# Designing a minibinder for a PaaI family thioesterase

The target was a PaaI family thioesterase from Oceanospirillaceae.

Target sequence: MNINHEQVLVAKCVNGKLTSVRVDVSPITQELGMVIESAEAGNLLLSFELGEQYSQGNHVIQGGAVTMALDAGLAFSALSMIKDGQSVATLNMQTQFFKPVHPGKVWVRAKVDKPGRNIMFCSAQLVDKDDRVLATAQSPLQVINL

Starting binder: SSEDEEERKEAIRDELESLRAFLKDNPDSSEVKSFIKSALEVVSSMPESEISEESKELIKELKEMVN

In silico complex, binder last:
């Protein structure tokens, strides 16, 4: 059986009700400083450290980096709903940018709005320390059997 | 086995019914309509042996609802 190590980690967090778990399973999650702050099936709170290296030089995080954090949230919320031996594939993603994101820590609230055996609809919000929504995203994710 | 195939057929039909309900609960959401279109693309790639006649009717209805 092929294994998605991210799915396994998420399952541990959900089943064990673990909090503040660093996600070190891939270079991109390490680079983004990704942490699972809390996890329930289909409902995750994540945090990321978006440093100056993602800034446009004006102390504002490039939209693509904001999108990477949102994308990780969308994917992990879907991973919390599937079984060992499965994974998810992003089919597309829609992102809305409302406010500038400054270098530092951000949080992503991600949820599965419509669960499904073959396809799920997920949404995510990126928020600052004051719980202001800075950006949002939505994605259909396809369930893949490995 | 034919029992496993019938279970997959039923699961696909149930998922399509659930998608219809979701769309009906969100009739003016462009995001939900886009999601349904993506879901229909996924279903179109599935083996015909897993698509019941009931599922074909649901697919037709969903296509009309997102048009």
């Amino acid at each position: 059986m092929n294994i998605n190590h991210e799915q396994v980690l998420v399952a541990k967090c959900v089943n064990g009700k673990l909090t503040s778990v660093r996600v070190d399973v891939s270079p991109i999650t390490q680079e983004l400083g990704m942490v699972i702050e809390s996890a329930e099936a289909g409902n995750l709170l994540l945090s990321f450290e978006l440093g100056e290296q993602y800034s446009q030089g004006n102390h504002v995080i490039q939209g693509g980096a904001v999108t990477m954090a949102l994308d990780a949230g969308l994917a992990f919320s879907a991973l919390s709903m599937i079984k060992d031996g499965q994974s998810v594939a992003t089919l597309n993603m829609q992102t809305q940018f409302f406010k500038p994101v400054h270098p530092g820590k951000v949080w992503v609230r991600a949820k599965v709005d419509k669960p499904g055996r073959n396809i799920m609809f997920c949404s995510a919000q990126l928020v600052d320390k004051d719980d202001r929504v800075l950006a949002t995203a939505q994605s259909p994710l396809q369930v893949i059997n490995l | 086995s034919s029992e496993d195939e019938e279970e997959r057929k039923e699961a696909i039909r149930d998922e399509l019914e659930s998608l219809r309900a979701f769309l009906k609960d969100n009739p003016d959401s462009s995001e939900v309509k886009s999601f349904i279109k993506s879901a229909l693309e996924v279903v179109s790639s599935m083996p015909e042996s897993e698509i019941s006649e009931e599922s074909k009717e649901l697919i037709k209805e969903l296509k009309e609802m997102v048009n």

All structures and binding effects described here were computed, and none was measured.

## The binder's helices and the target's strands

E7L+F35V+V42A was predicted to impair binding severely relative to the starting design. The binder's Phe35, on helix 2, had rested against target Lys114, Ile119, Met120, Phe121 and Pro140, while Val42 met target Gln142 and Glu7 only grazed target Arg117. The variant could not be placed reliably on the target. Shrinking two hydrophobic side chains may have removed too much contact surface, and the starting design was kept.

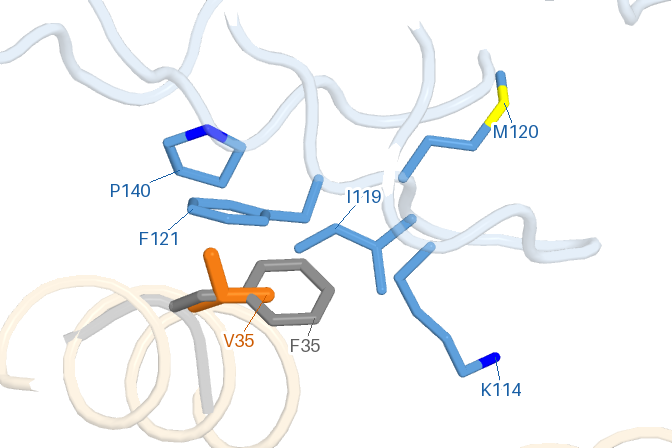
F35V overlaid on the earlier pose near target Lys114, Ile119, Phe121 and Pro140, with the old side chain gray, the new one orange and target residues blue. Dashes in these pictures mark polar contacts in a single prediction; only those that persist from model to model count as bonds in the text.

A11W+S38Y strongly disfavored binding in the prediction and gave no dependable complex. Binder Ala11, on helix 1, had touched target Arg117, and Ser38, on helix 2, had hydrogen-bonded to target Asn92 and leaned on Pro140. Large aromatic rings may not fit where such small residues approach the target.

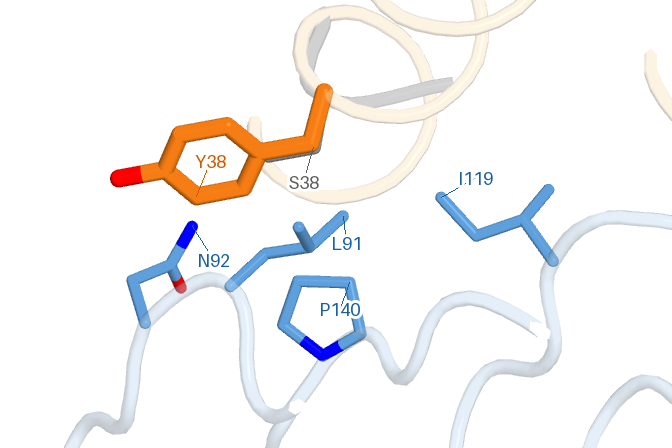
S38Y overlaid on the earlier pose near target Leu91, Asn92, Ile119 and Pro140.

With S18G+F35N+I36V, affinity would probably fall sharply. Glycine removed the hydroxyl that bonded to target Lys114 and may have loosened helix 1, while asparagine replaced the ring at binder position 35. Ile36 had made no lasting target contact. No trustworthy binding mode emerged to separate these effects.

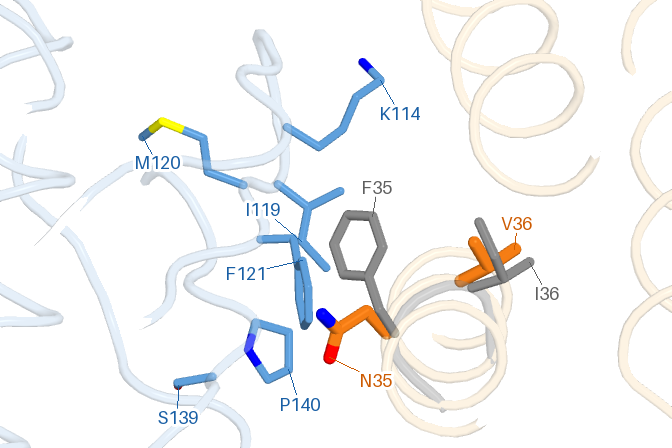
F35N and I36V overlaid on the earlier pose near target Ile119, Phe121 and Pro140.

With E15D+F35L+V42I, the binder was expected to bind far less tightly. Its Glu15, on helix 1, had lain along target Gly116, Arg117 and Asn118, hydrogen-bonding to Asn118 and to the backbone from Arg117 to Ile119. Each replacement was chemically conservative, yet together they left the placement uncertain, and the old contacts did not identify the cause.

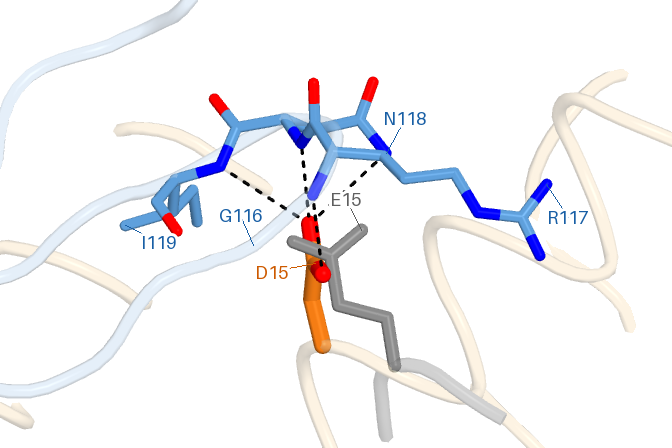
E15D beside target Gly116, Arg117, Asn118 and Ile119.

For F35N+M46F, predicted affinity rose far above that of the starting design. Binder Asn35 kept only Phe121 and Pro140 among the old ring's target partners, and Phe46, in a loop, met target Asn118 as methionine had. Binder Leu19 and Ile36 now reached target Phe121, although Glu31 came close to the like-charged target Asp113. A smaller residue at 35 may have let the helices close around Phe121, but F35N had also appeared in a much weaker design, so it could not be credited alone. This became the best design so far.

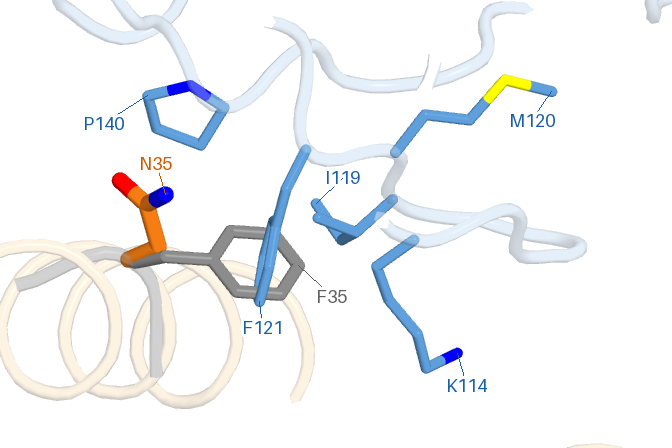
F35N among target Lys114, Ile119, Met120, Phe121 and Pro140.

## The target loop around Arg117

What E15I+F46K did to modelled binding, relative to the best design so far, was reduce it greatly. Binder Ile15 touched target Asn118, Ile119 and Gln142, but its side chain could not make glutamate's hydrogen bonds. Lys46 left target Asn118 and only brushed Gln142. The binder shifted, gaining a salt bridge from Asp25 to target Lys114 but losing the contacts of its Ala11 and Ser18. This suggested that the polar bonds at position 15 helped hold it in register.

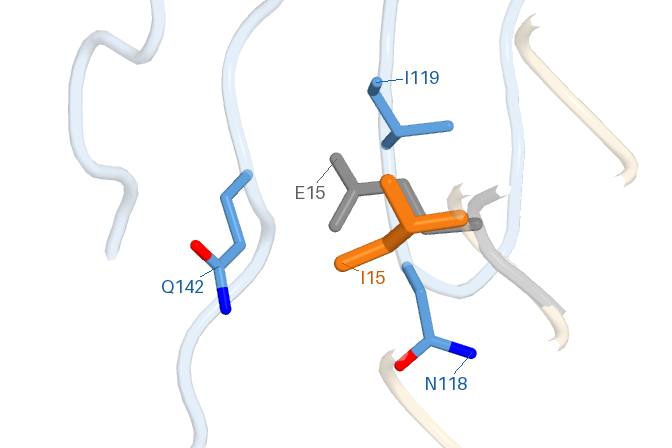
E15I near target Asn118, Ile119 and Gln142, with the old binder overlaid on the new pose.

E15Y+S38T+F46N was predicted to impair binding heavily and had no well-defined placement. Tyrosine put a bulky, neutral ring where the binder's carboxylate had met the target backbone. Threonine kept a hydroxyl at the site facing target Asn92, and asparagine removed the aromatic surface beside target Asn118. Any of these could have contributed.

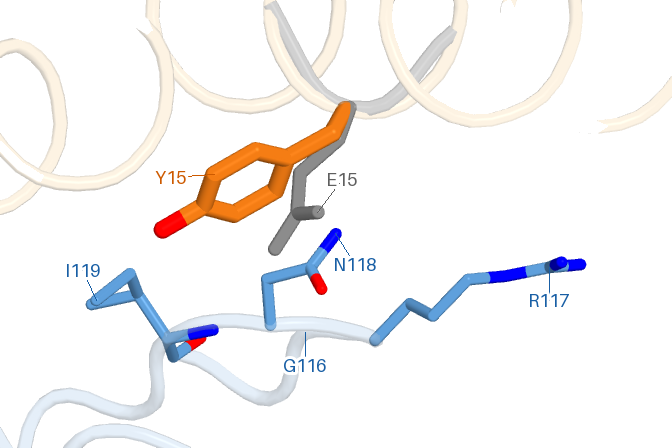
E15Y overlaid on the earlier pose at target Gly116 through Ile119.

A11E+N35L+V42F strongly disfavored computed binding. Binder Val42 had been nestled among target Leu91, Ile119 and Gln142, where phenylalanine may have been too large. Leucine removed the polar amide beside target Phe121 and Pro140. Glu11 could in principle pair with target Arg117, but the complex was too uncertain to show it.

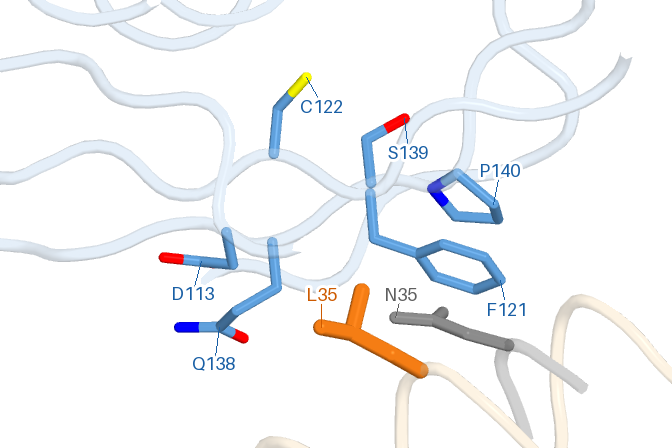
N35L near target Phe121, Gln138, Ser139 and Pro140.

With E15K+S34T, affinity would probably drop steeply, and no credible complex was found. Binder Ser34 had only skimmed target Gln94, so the charge reversal at 15 was the likelier cause. Backbone NH groups donate hydrogen bonds, which a carboxylate can accept and lysine's ammonium group cannot.

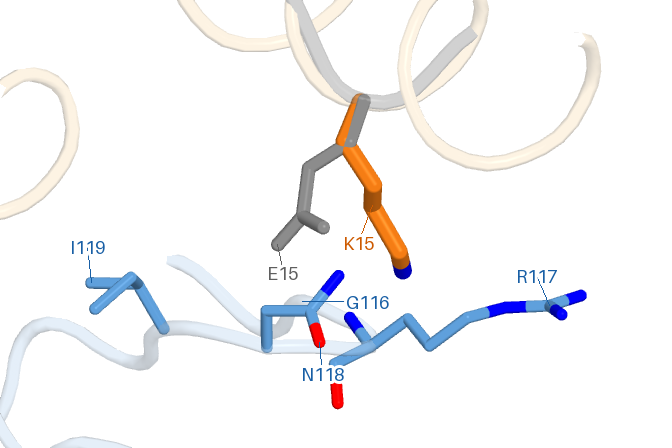
E15K overlaid on the earlier pose at target Gly116 through Ile119.

With E15F+I36V+A39L, the binder was expected to bind much less tightly, and its position was unresolved. Phenylalanine offered the target loop no hydrogen-bond acceptor. Valine shortened the side chain touching target Phe121, and leucine may have crowded the spot where binder Ala39 had met target Ile119.

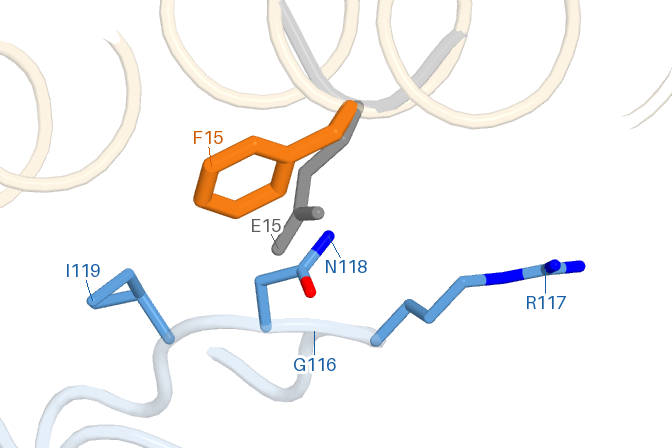
E15F overlaid on the earlier pose at target Gly116 through Ile119.

For E15D+L19M+I36V, predicted affinity increased over the best design so far. Binder Asp15 preserved the hydrogen bonds to the target loop despite its shorter reach. Met19 touched target Ile119 as well as Phe121, and Val36 stayed against Phe121. Binder Asp25 gained a salt bridge to target Lys114 as Ser18 lost its bond there, and Glu31 left target Asp113 and engaged Gln94. E15D and I36V had both appeared in much weaker designs, so their effects seemed to depend on the accompanying mutations. All three were carried forward.

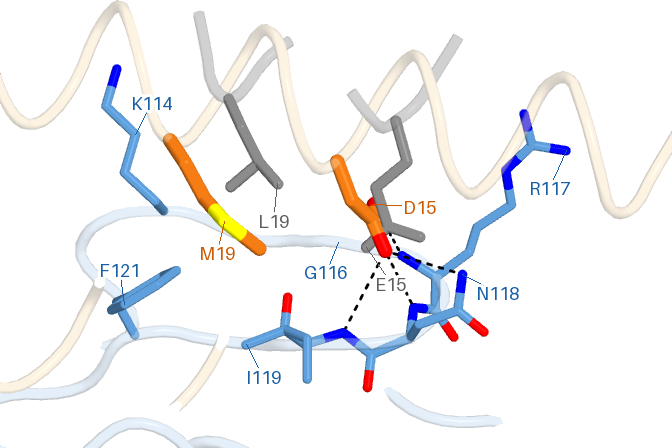
E15D and L19M with target Lys114, Gly116 through Ile119, and Phe121.

## The region around target Lys114 and Gln138

What A21E+E31T+V43I did to modelled binding was improve it. Binder Ala21 had hardly reached target Lys114, whereas Glu21 lay against it and formed a salt bridge, replacing the one from Asp25. Thr31 kept contact with target Gln138 but gave up Gln94, and position 43 had no persistent target contact before or after. The new charge pair was a plausible source of the gain, though it was not tested alone. This became the best design so far.

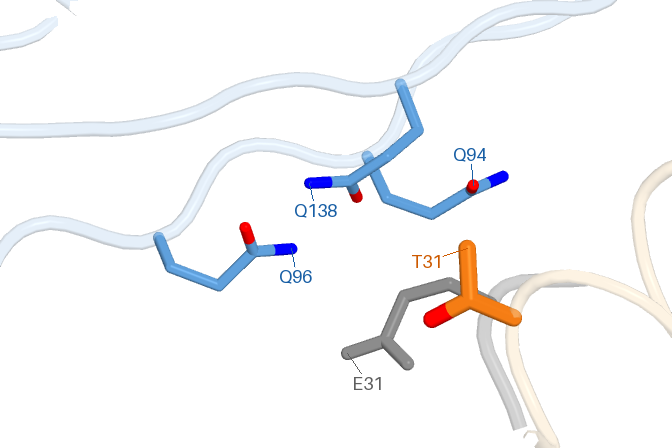
E31T near target Gln94, Gln96 and Gln138.

F22A+P27K+T31E was predicted to impair binding greatly. Binder Phe22 had covered target Asp113, Lys114 and Phe121, and alanine held none of these contacts. Glu31 touched target Gln94 instead of Gln138, while loop position 27 stayed out of the interface. The salt bridge from binder Glu21 also disappeared, suggesting that the ring at 22 had supported this whole patch.

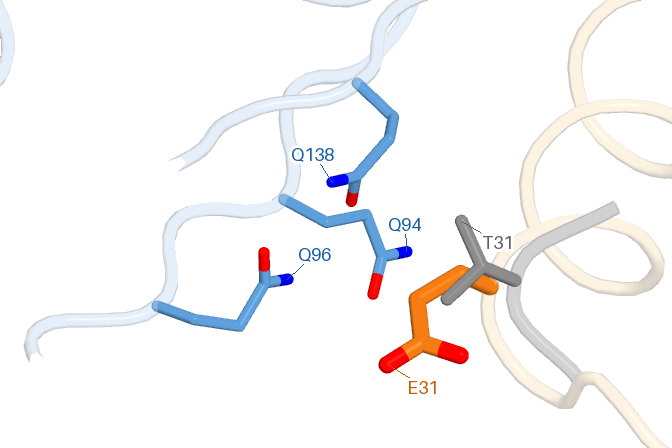
T31E near target Gln94, Gln96 and Gln138.

M19D+T31Q+N35V strongly disfavored binding in the model. Binder Asp19 abandoned target Ile119 and Phe121 for a salt bridge with Lys114. Val35 touched target Lys114 and Phe121 but lacked the hydrogen bond that Asn35 had by then formed with target Gln94, and Gln31 made only glancing contacts. The binder moved, losing the bonds from Asp15 to target Asn118 and from Glu21 to Lys114. A charge was probably ill suited to the hydrophobic site at 19.

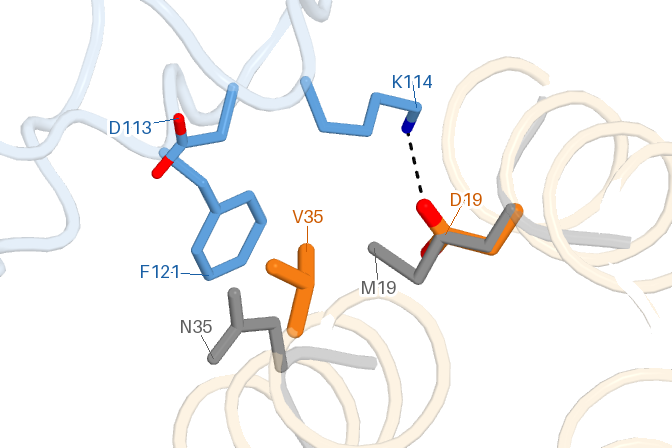
N35V and M19D near target Asp113, Lys114 and Phe121, with the old binder overlaid on the new pose.

With D15N+E21W+V36W, affinity would probably decrease sharply. The mutations removed the binder's negative charges at the target loop and at Lys114, and placed a large indole where Val36 had met target Phe121. Without a reliable complex, it was unclear whether neutral asparagine alone could replace aspartate.

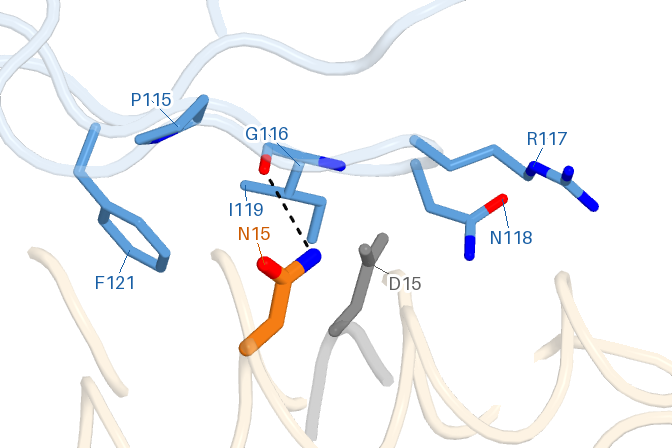
D15N near target Pro115 through Ile119 and Phe121.

With E10A+A11D+F22K, the binder was expected to bind less tightly. Its Lys22 still touched target Phe121 but lost Asp113 and Lys114. Asp11 met target Arg117 without forming a salt bridge, and Ala10 lost a marginal contact with that arginine. Binder Asp14 also lost its salt bridge to Arg117, and Asp15 its bond to the target's Ile119 backbone. New contacts from binder Ser34 and Ser38 apparently did not compensate, and the design was not kept.

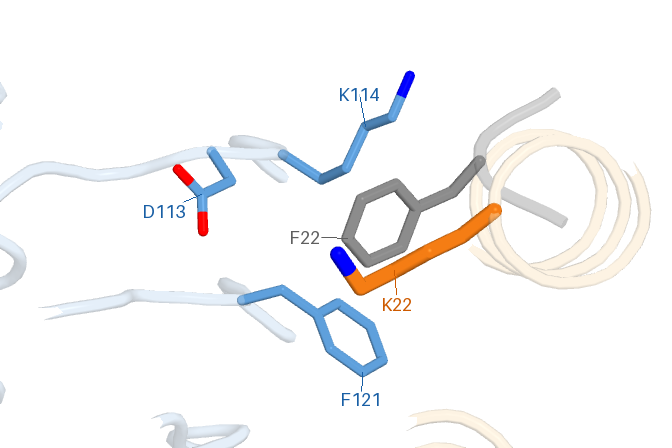
F22K beside target Asp113, Lys114 and Phe121.

## The middle of helix 2

For A11G+A39Y, predicted affinity fell far below the best design so far, with no convincing placement. Binder Ala39 had fitted against target Ile119 and Phe121, probably leaving little room for tyrosine. Glycine removed the methyl group touching target Arg117 and may have destabilized helix 1.

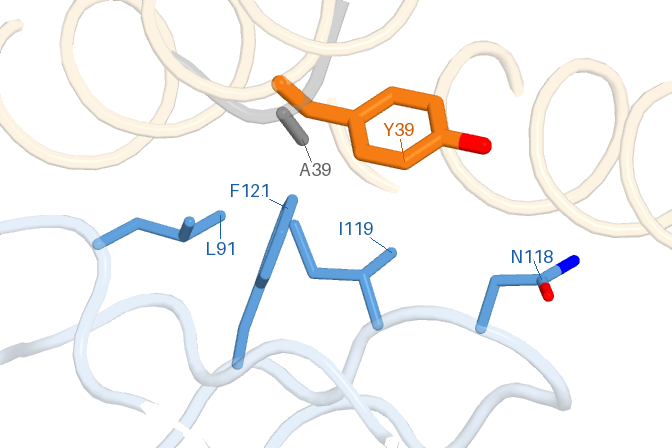
A39Y near target Leu91, Asn118, Ile119 and Phe121.

What M19I+S38V did to modelled binding was essentially nothing. Binder Ile19 kept target Phe121 but lost Ile119, and Val38 traded the hydrogen bond to target Asn92 for contact with Leu91 and Asn92. Binder Ile43 reached target Ile119 as Ala39 withdrew from it. Gains and losses may have balanced, and neither mutation was carried forward.

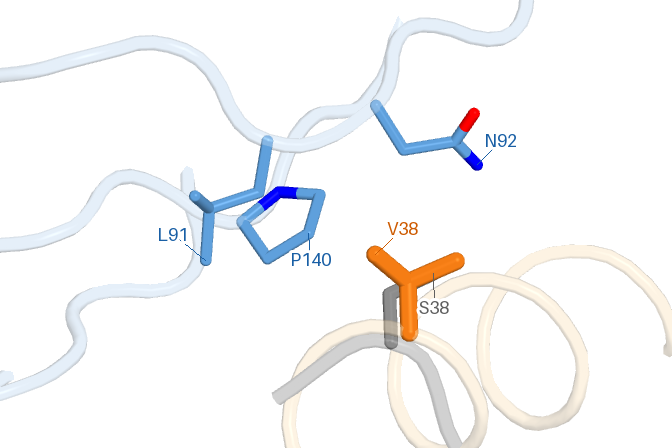
S38V beside target Leu91, Asn92 and Pro140.

## What the target wants from a binder

The best design overall came from the A21E+E31T+V43I step and carried E15D+L19M+A21E+E31T+F35N+I36V+V43I+M46F. It had a confidently modelled interface and was predicted to bind far better than the starting design.

Final binder: SSEDEEERKEAIRDDLESMREFLKDNPDSSTVKSNVKSALEVISSFPESEISEESKELIKELKEMVN

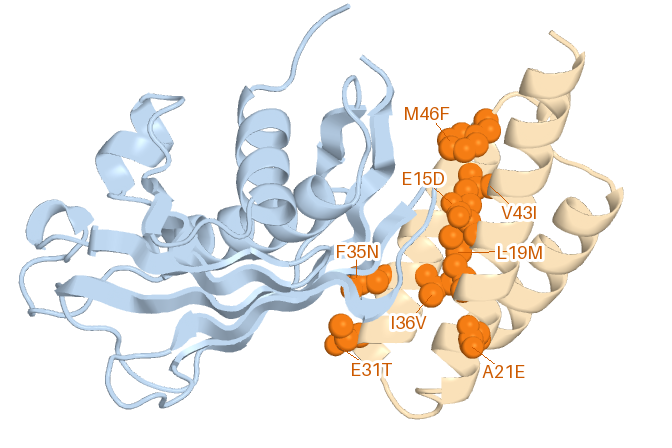
The final complex, with the target pale blue, the binder pale orange and side chains that differ from the start as orange spheres.

The predictions favored a carboxylate at binder position 15, bonding to the target backbone from Arg117 to Ile119. Every design that put a residue other than Glu or Asp there fared much worse. Acidic residues at binder positions 14 and 21 complemented it by pairing with target Arg117 and Lys114.

The predictions also favored a hydrophobic cluster around target Ile119 and Phe121, made from Met or a similar residue at binder position 19, Phe at 22, Val or Ile at 36, Ala at 39 and Val at 42. Asn35 bordered this cluster and bonded to target Gln94, Thr31 met target Gln138, and Phe46 lay against target Asn118. Position 38 accommodated Ser or, alongside M19I, Val.

Designs with bulky residues at binder positions 11, 36, 38, 39 or 42, a charge at 19, or no ring at 22 were all predicted to bind less well. Because mutations always came in groups, these preferences are inferences from combinations.